User: The target is a bacterial PilT protein domain protein, possibly just one domain of it.

Target sequence: MKSYVFDTNILLRYFLEDLEIHYAKAVEVVREIEDEKAIGRLSIVVVAETIWTFGSVYKLNRNIILEQLLQLIALKNMRIIETKKNILMEVLKKMIKNKFDFVDNYLSEIASKKEIFSFDKDFEKLFR

Starting design, a 64-residue minibinder: DEDEEELAEAFRALRAALRRVLRAAEEYDGDDDEKLESAYRAYKDAKKEVKDLLERIQRRRERQ

In silico complex, binder last:
């Protein structure tokens, strides 16, 4: 079965739809994954960079990209390279409800509250 | 152009810092670990550098 490793450029073209040729290629790849004809592999580094670029470079509401990423990651054949898919999905859902960046939210999901609190008092706001 | 090269270098540094903090988080076992704290601070610095660079470029281009 074919396997695609996503980079930040492919994701940005897919979500921004600003260059029809590059968008058409990205849509074809995503459709193959939706049809279970291919596997998509996605790094959390690429996810973080995509979210940051969408908000900081293109000046767009980050909740738009967060919701779109949740839909993409939910596809059966999307795999996360560094962590379990449900962990990444919880991180993105947290980001919709606060204003901390991806790294802050990621650390809150994978590390103990006690250890993280020693680095930054603002992390206390990320725990229930 | 020079702006594109500066941005590419700054983004490469940010990506490296992000990989470093994620790797340190995987190795963190709950004990005091200067490695994770140092990686986190370096990531925040790299992120600030990219943000500052983007703002400088935007201001320059708005004056043209």
């Amino acid at each position: 079965m074919k396997s695609y490793v996503f980079d930040t450029n492919i994701l940005l073209r897919y979500f921004l739809e600003d260059l029809e040729i590059h968008y058409a290629k990205a849509v074809e790849v995503v459709r193959e994954i939706e049809d279970e004809k291919a596997i998509g592999r996605l790094s959390i580094v690429v996810v973080a960079e995509t979210i940051w670029t969408f908000g900081s470079v293109y000046k767009l509401n980050r909740n738009i990209i967060l919701e779109q990423l949740l839909q993409l990651i939910a596809l059966k054949n999307m795999r996360i390279i560094e962590t379990k898919k449900n962990i990444l999905m919880e991180v993105l859902k947290k980001m919709i409800k606060n204003k901390f960046d991806f790294v802050d939210n990621y650390l809150s999901e994978i590390a103990s509250k006690k250890e993280i609190f020693s680095f930054d008092k603002d992390f206390e706001k990320l725990f229930r | 152009d020079e702006d594109e090269e500066e941005l590419a270098e700054a983004f490469r540094a940010l990506r490296a810092a992000l990989r470093r903090v994620l790797r340190a988080a995987e190795e963190y076992d709950g004990d005091d670990d200067e490695k994770l704290e140092s990686a986190y601070r370096a990531y925040k610095d790299a992120k600030k550098e990219v943000k500052d660079l983007l703002e400088r470029i935007q201001r320059r281009r708005e004056r043209q």

What is the site like?

Reply: It is mostly helical, with hydrophobic target residues such as Val45, Ala48, Trp52, Val103 and Leu107 beside the acidic Glu49, Asp101 and Asp104. The binder meets it with two helices joined by a loop. Every structure and outcome here is a prediction, with no measured affinity behind it.

User: Each round mutates the best binder so far, the incumbent. Lys44, in the binder's second helix, forms salt bridges with target Asp101 and Asp104. Would you expect Lys44→Asn to loosen the hold?

Reply: No, it is predicted to tighten it, and this variant becomes the incumbent. Asn44 has no lasting target contact, but binder Leu14, Leu18 and Leu36 gain contacts with target Trp52, Glu49 and Leu107, respectively. The helices may settle better, though the contacts do not establish why.

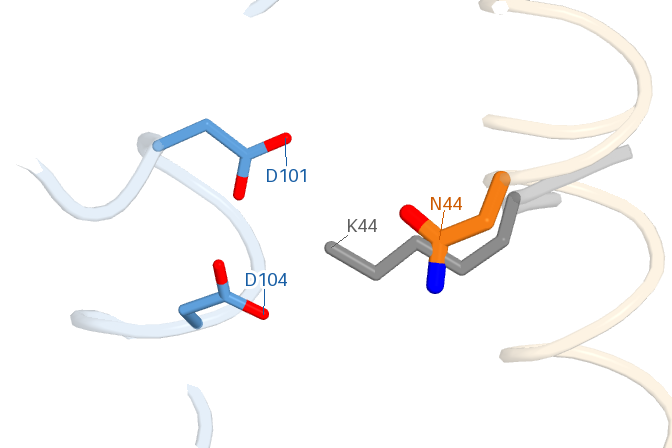
Lys44→Asn beside target Asp101 and Asp104, with the old side chain gray, the new one orange and target residues blue. Dashes in these pictures mark polar contacts in a single prediction; the text goes by what most predictions agree on, which may be fewer bonds.

User: Binder Arg15 pairs with target Glu49, and Leu18 lies against target Val45, Ala48 and Glu49. Binder Tyr40 covers target Val103, Leu107 and Phe119 and hydrogen-bonds to Asp104, while Lys47 meets target Trp52 and Asp101. Would Arg15→Ser, Leu18→Ala, Tyr40→Asn and Lys47→Glu together bind better or worse?

Reply: Far worse, by prediction, with no reliable placement on the target. Hydrophobic bulk and salt bridges are removed together, so no single mutation can be blamed.

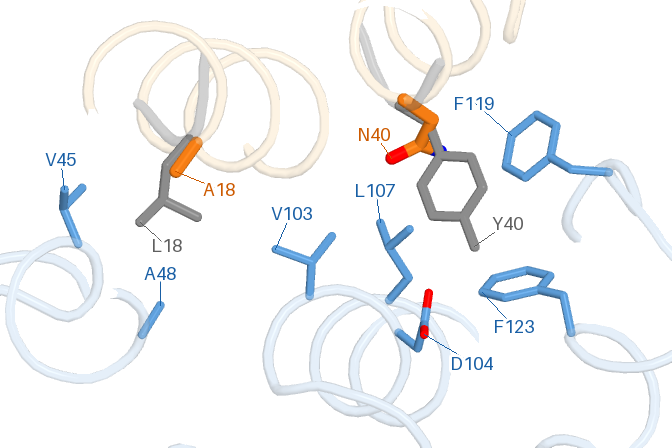
Tyr40→Asn and Leu18→Ala, overlaid on the earlier pose, near target Val45, Ala48, Val103, Asp104 and Leu107.

User: Asp32, in the binder's loop, has no stable target contact. Which way does affinity move with Asp32→Pro?

Reply: In the prediction it stays about level, so Asp32 remains. Pro32 reaches target Asp120 while binder Leu36 loses target Phe119, perhaps an even trade.

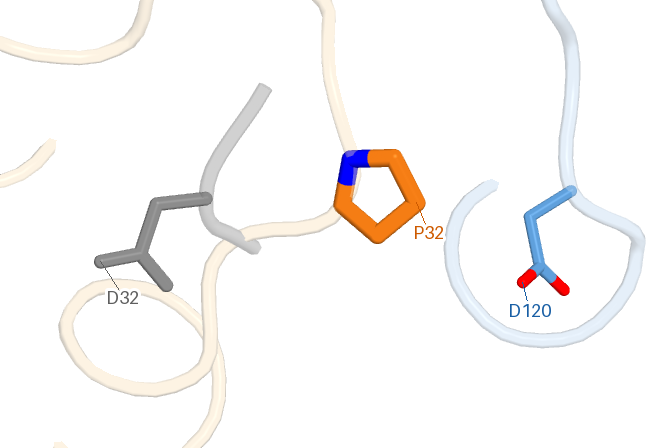
Asp32→Pro near target Asp120, with the old binder overlaid on the new pose.

User: Gly30, in the same loop, also lacks a stable contact. After Gly30→Tyr, is binding more or less avid?

Reply: Less avid, the prediction suggests, so glycine stays. Tyr30 finds no partner, although binder Tyr40 gains target Phe123. The contacts don't explain the loss; the loop may need backbone angles that glycine adopts more easily.

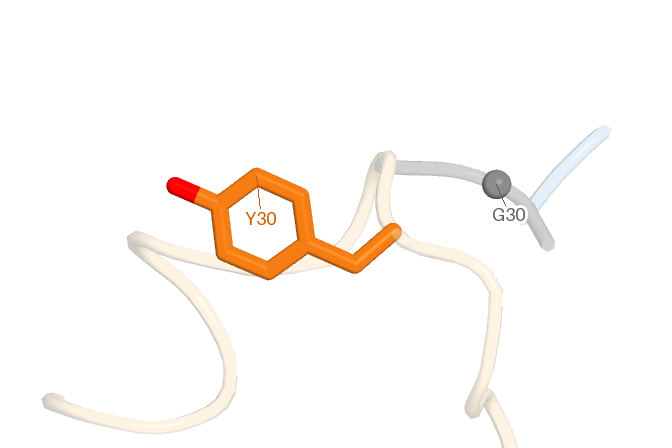
Gly30→Tyr, with the old binder overlaid on the new pose and no target residue close enough to draw.

User: Lys51, in the binder's second helix, rests against target Trp52. Characterise the outcome of Lys51→Arg.

Reply: Severely impaired predicted binding. Arg51 keeps both the positive charge and the contact with target Trp52, so the contacts offer no explanation. Even a conservative swap can be costly.

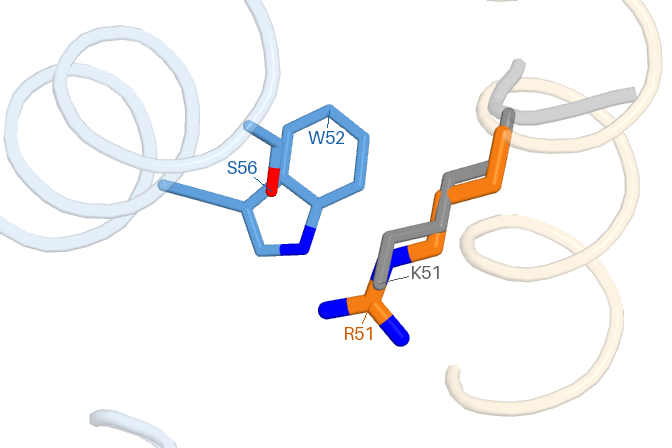
Lys51→Arg beside target Trp52 and Ser56.

User: Binder Leu22 sits against target Ile44, Val45 and Tyr106, and Glu26 grazes target Glu82 and Tyr106. Binder Lys47 meets target Trp52 and Asp101, and Leu54 brushes target Ser56 and Val57. How do Leu22→Val, Glu26→Met, Lys47→His and Leu54→Ser together change affinity?

Reply: They are predicted to lower it sharply, leaving no credible bound arrangement. Shortening Leu22 and giving up the Lys47 salt bridge are plausible causes, but neither is isolated.

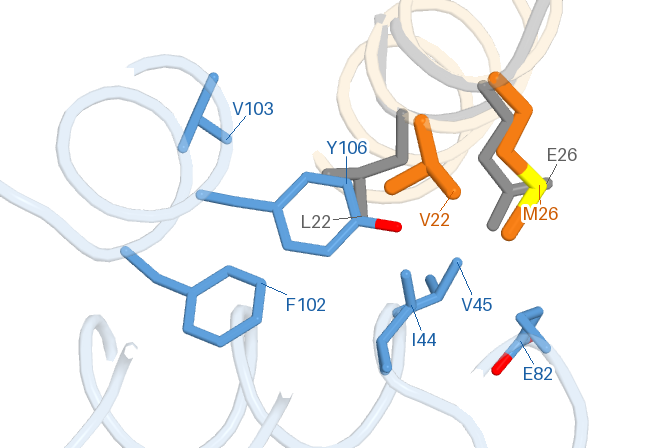
Leu22→Val and Glu26→Met, overlaid on the earlier pose, near target Ile44, Val45, Glu82 and Tyr106.

User: Leu18, in the binder's first helix, nestles against target Val45, Ala48 and Glu49. Would Leu18→Tyr loosen the hold?

Reply: Yes, greatly, according to the prediction, which cannot place this variant with confidence. Leucine lies close to the target helix, and there is probably no room for a rigid ring and its hydroxyl.

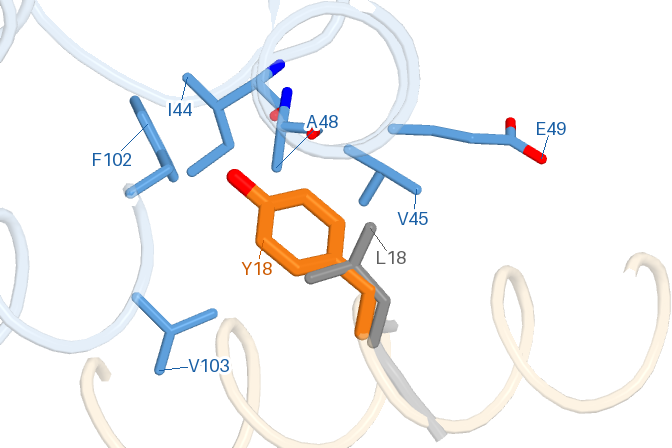
Leu18→Tyr, overlaid on the earlier pose, among target Val45, Ala48, Glu49 and Phe102.

User: Phe11, earlier in that binder helix, leans on target Trp52. Would Phe11→Asn bind better or worse than the incumbent?

Reply: Much worse, as modelled. Asn11 only grazes target Trp52. A short polar side chain probably reaches too little of the target to replace the ring's contact.

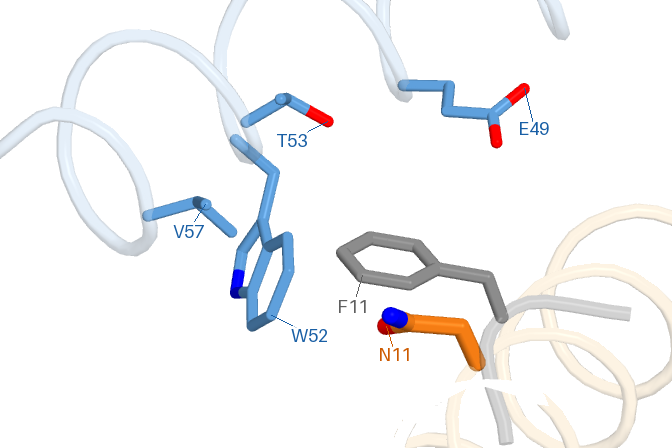
Phe11→Asn near target Glu49, Trp52, Thr53 and Val57.

User: Back at binder Leu18, against target Val45, Ala48 and Glu49, which way does affinity move with Leu18→Phe?

Reply: Steeply downward in the prediction, again without a trustworthy pose. Phenylalanine lacks tyrosine's hydroxyl, so the ring's size and shape look like the shared problem.

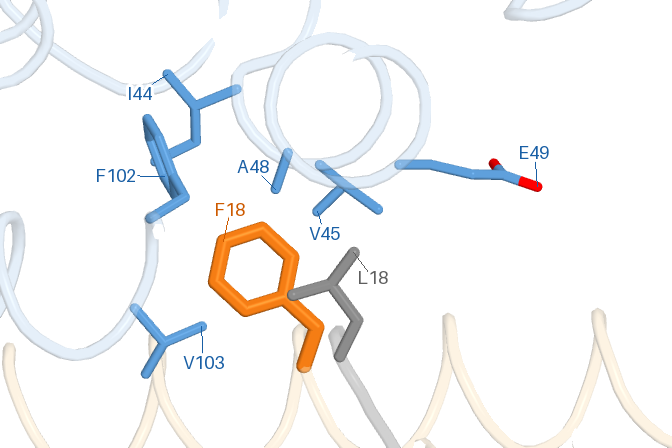
Leu18→Phe among target Val45, Ala48, Glu49 and Phe102.

User: Glu26, at the end of the binder's first helix, only skims target Glu82 and Tyr106. After Glu26→Thr, is binding more or less avid?

Reply: More avid, by prediction, making this the incumbent. Thr26 hydrogen-bonds to target Tyr106 and makes a backbone hydrogen bond with target Lys114, while binder Ala25 gains target Leu107. A short hydroxyl side chain seems to suit this spot, and removing a negative charge near target Glu82 may also help.

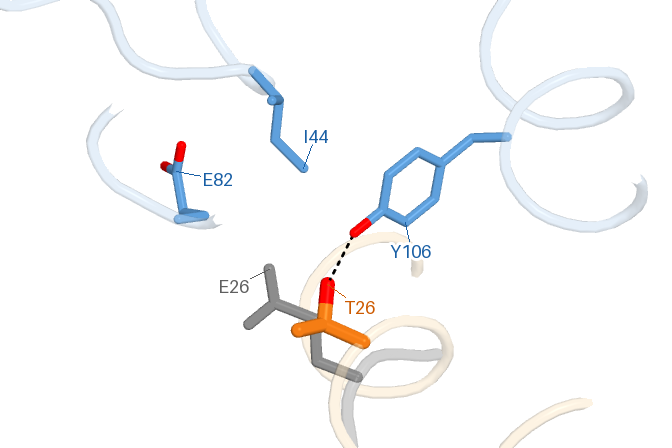
Glu26→Thr near target Ile44, Glu82 and Tyr106.

User: Binder Asn44 has no lasting target contact. Characterise the outcome of reverting it, Asn44→Lys.

Reply: Essentially unchanged predicted binding, so Asn44 stays. The salt bridges to target Asp101 and Asp104 return, binder Tyr28 gains target Ala111 and Glu115, and Tyr40 hydrogen-bonds to target Asp120. However, binder Thr26 and Tyr28 lose their backbone bonds with target Lys114, and Ala25 loses target Leu107. These may cancel, and asparagine's earlier advantage seems to depend on context.

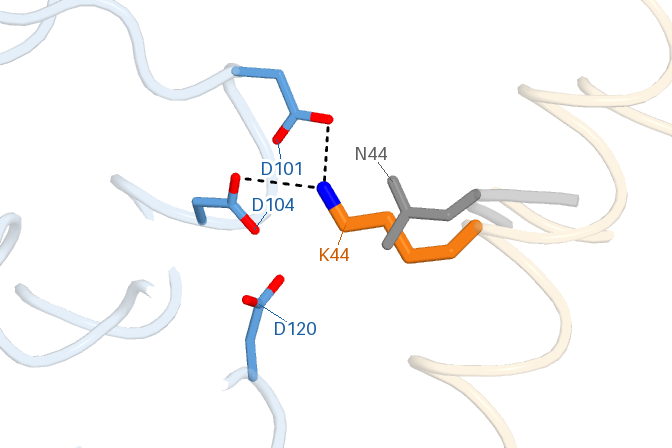
Asn44→Lys near target Asp101, Asp104 and Asp120.

User: Binder Arg19 touches target Val45, Ala25 meets target Tyr106 and Leu107, Asp31 has no stable contact, and Val50 lies on target Trp52. How do Arg19→Glu, Ala25→Gly, Asp31→Arg and Val50→Thr together change affinity?

Reply: They are predicted to raise it, and all four enter the incumbent. Glu19 and Thr50 keep the old partners, Arg31 stays free, and Gly25 lightly touches target Leu107, Ile110 and Lys114. Binder Tyr40 gains target Leu126, and Leu54 gains target Val57. The binder may sit more snugly, but the credit belongs to the set.

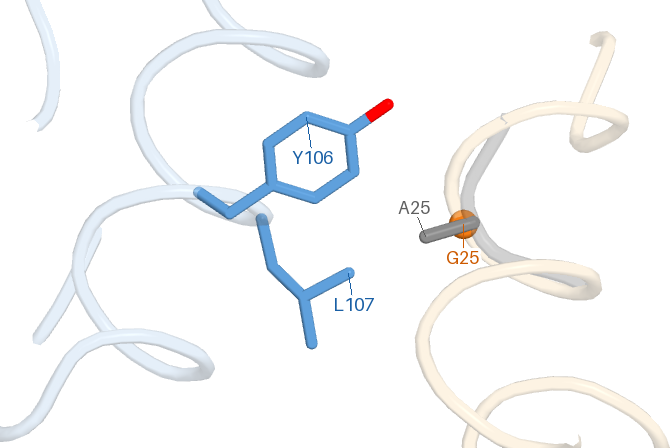
Ala25→Gly beside target Tyr106 and Leu107.

User: Tyr28, in the binder's loop, lies against target Ile116 and Phe119 and has a backbone hydrogen bond with target Lys114. Would Tyr28→Leu loosen the hold?

Reply: Yes, the predicted loss is large. Leu28 keeps no stable contact. Binder Thr26 also loses its bond with target Lys114, Tyr40 loses target Leu126, and Tyr43 no longer nestles against target Asp101. Tyrosine probably anchors the loop and so positions other contacts.

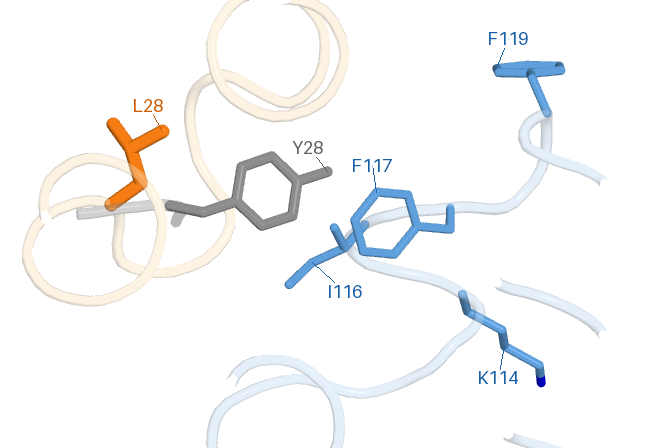
Tyr28→Leu near target Lys114, Ile116, Phe117 and Phe119.

User: Glu37, in the binder's second helix, sits near the like charge of target Asp120. Would Glu37→Leu bind better or worse?

Reply: Neither; it is predicted to bind about the same, and Glu37 stays. Leu37 just brushes target Asp122. The repulsion may be mild at this edge, and leucine finds little to grip.

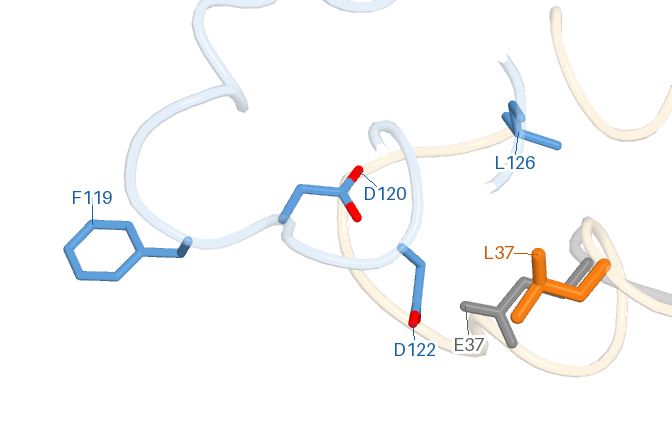
Glu37→Leu near target Phe119, Asp120, Asp122 and Leu126.

User: Binder Phe11 still leans on target Trp52. Which way does affinity move with Phe11→Arg?

Reply: Hardly anywhere, as computed, so Phe11 is kept. Arg11 hydrogen-bonds to target Thr53, and binder Arg15 gains target Val45, while Tyr28 loses target Phe119 and Leu54 loses target Val57. Unlike asparagine, arginine may be long enough to find a substitute contact, so a ring is not essential here.

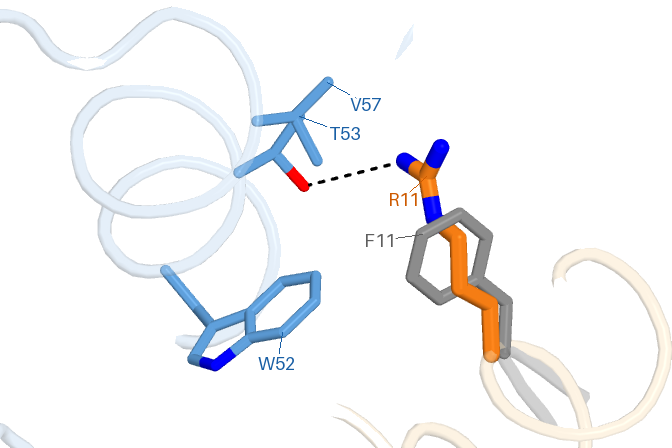
Phe11→Arg near target Trp52, Thr53 and Val57.

User: Binder Glu19 touches target Val45, Tyr28 holds target Lys114, Ile116 and Phe119, and Gly30 grazes target Ile116. Binder Tyr40 covers target Val103, Leu107 and Leu126 and hydrogen-bonds to Asp104. After Glu19→Leu, Tyr28→Phe, Gly30→Lys and Tyr40→Ile, is binding more or less avid?

Reply: Far less avid, the prediction suggests, with no dependable pose. Isoleucine supplies neither the broad ring nor the hydroxyl of Tyr40, and replacing Gly30 hurt before, but these effects cannot be separated.

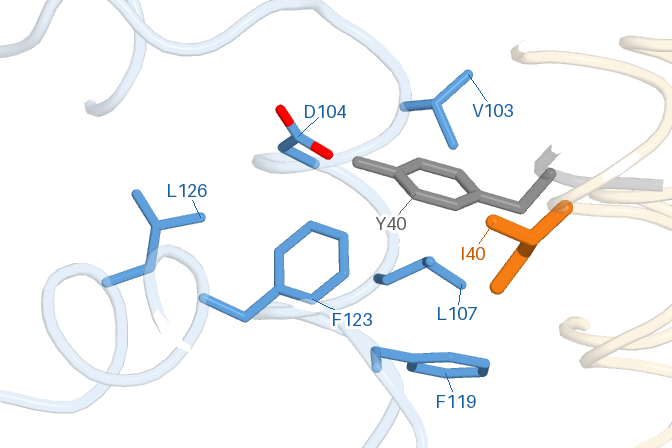
Tyr40→Ile among target Val103, Asp104, Leu107 and Leu126.

User: Binder Leu18 meets target Ala48 and Glu49, and Tyr28 holds target Lys114, Ile116 and Phe119. Binder Asp33 has no stable contact, and Lys51 skims target Trp52. Characterise the outcome of Leu18→Phe, Tyr28→Phe, Asp33→Glu and Lys51→Arg together.

Reply: Greatly impaired predicted binding, with no convincing placement. Leu18→Phe and Lys51→Arg were each very damaging alone and could account for it, so this says little about the other two.

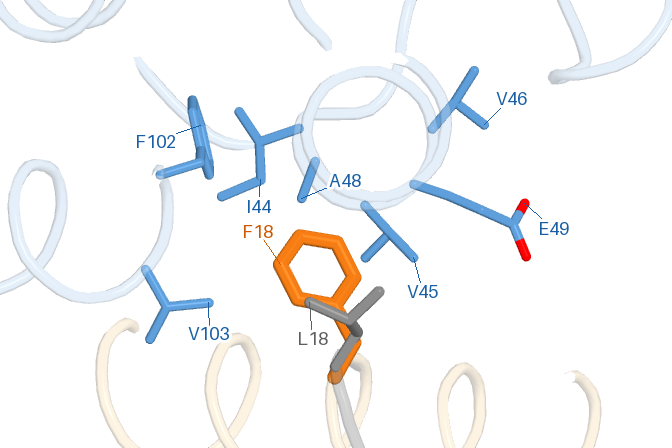
Leu18→Phe, overlaid on the earlier pose, among target Val45, Ala48, Glu49 and Phe102.

User: In the present incumbent, Asn44 still has no lasting contact. How does Asn44→Lys change affinity now?

Reply: It is predicted to leave it about unchanged, and Asn44 remains. The salt bridges to target Asp101 and Asp104 form again, and binder Glu37 gains target Leu126. Such pairs may barely repay the cost of drawing charges out of water.

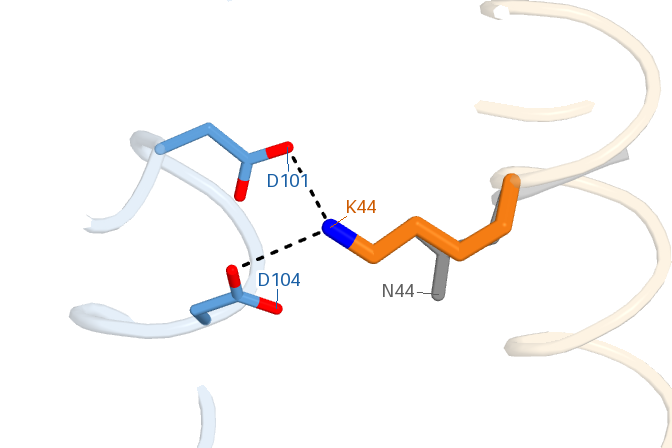
Asn44→Lys beside target Asp101 and Asp104.

User: Val21, within the binder's first helix, contacts target Val103. Would Val21→Pro loosen the hold?

Reply: Yes, drastically, in the prediction. Pro21 loses that contact and the binder shifts. Binder Thr26 and Tyr28 lose their backbone bonds with target Lys114, and Tyr28 leaves target Phe119. Proline cannot donate a backbone hydrogen bond, so it probably distorts the helix and displaces the loop beyond it.

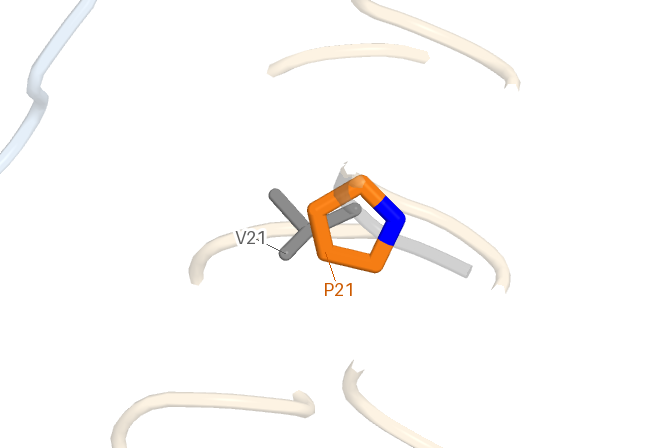
Val21→Pro, with the old binder overlaid on the new pose and no target residue close enough to draw.

User: Which design is best overall?

Reply: The one carrying Arg19→Glu, Ala25→Gly, Glu26→Thr, Asp31→Arg, Lys44→Asn and Val50→Thr. It is predicted to bind far better than the starting design, with a confidently modelled interface.

Final sequence: DEDEEELAEAFRALRAALERVLRAGTEYDGRDDEKLESAYRAYNDAKKETKDLLERIQRRRERQ

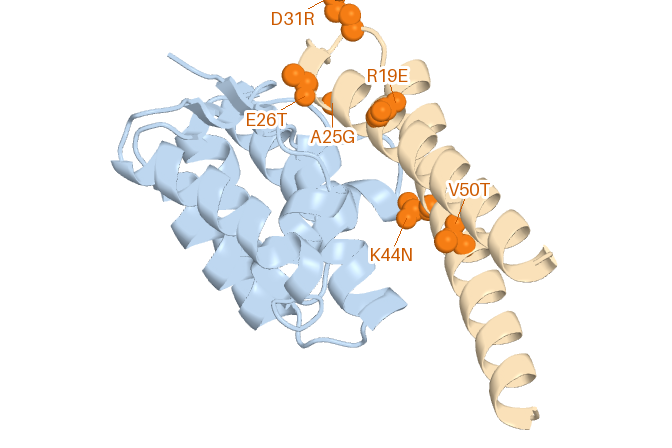
The final complex, with the target pale blue, the binder pale orange and side chains that differ from the start as orange spheres.

User: What does this target want from a binder?

Reply: The predictions favor well-fitted hydrophobic side chains along an unbroken first helix: leucine at binder position 18 against target Ala48 and Glu49, Val21 against target Val103, and Leu22 against target Ile44, Val45 and Tyr106. Position 11 needs reach, whether phenylalanine to target Trp52 or arginine to target Thr53. Around the loop, they favor Thr26 bonding to target Tyr106 and Lys114, Tyr28 on target Ile116 and Phe119, and glycine at 30.

The best design also keeps binder Tyr40 across target Val103, Asp104 and Leu107, with binder Arg15 and Lys47 paired to target Glu49 and Asp101. These three, like Leu22, were changed only in groups, so their individual worth is uncertain.

The predictions disfavor aromatic rings at binder position 18, proline at 21, asparagine at 11, leucine at 28, tyrosine at 30 and arginine at 51. Adding salt bridges at 44 or removing the like charge at 37 brings no predicted gain, so close fit appears to matter more than extra charge matching.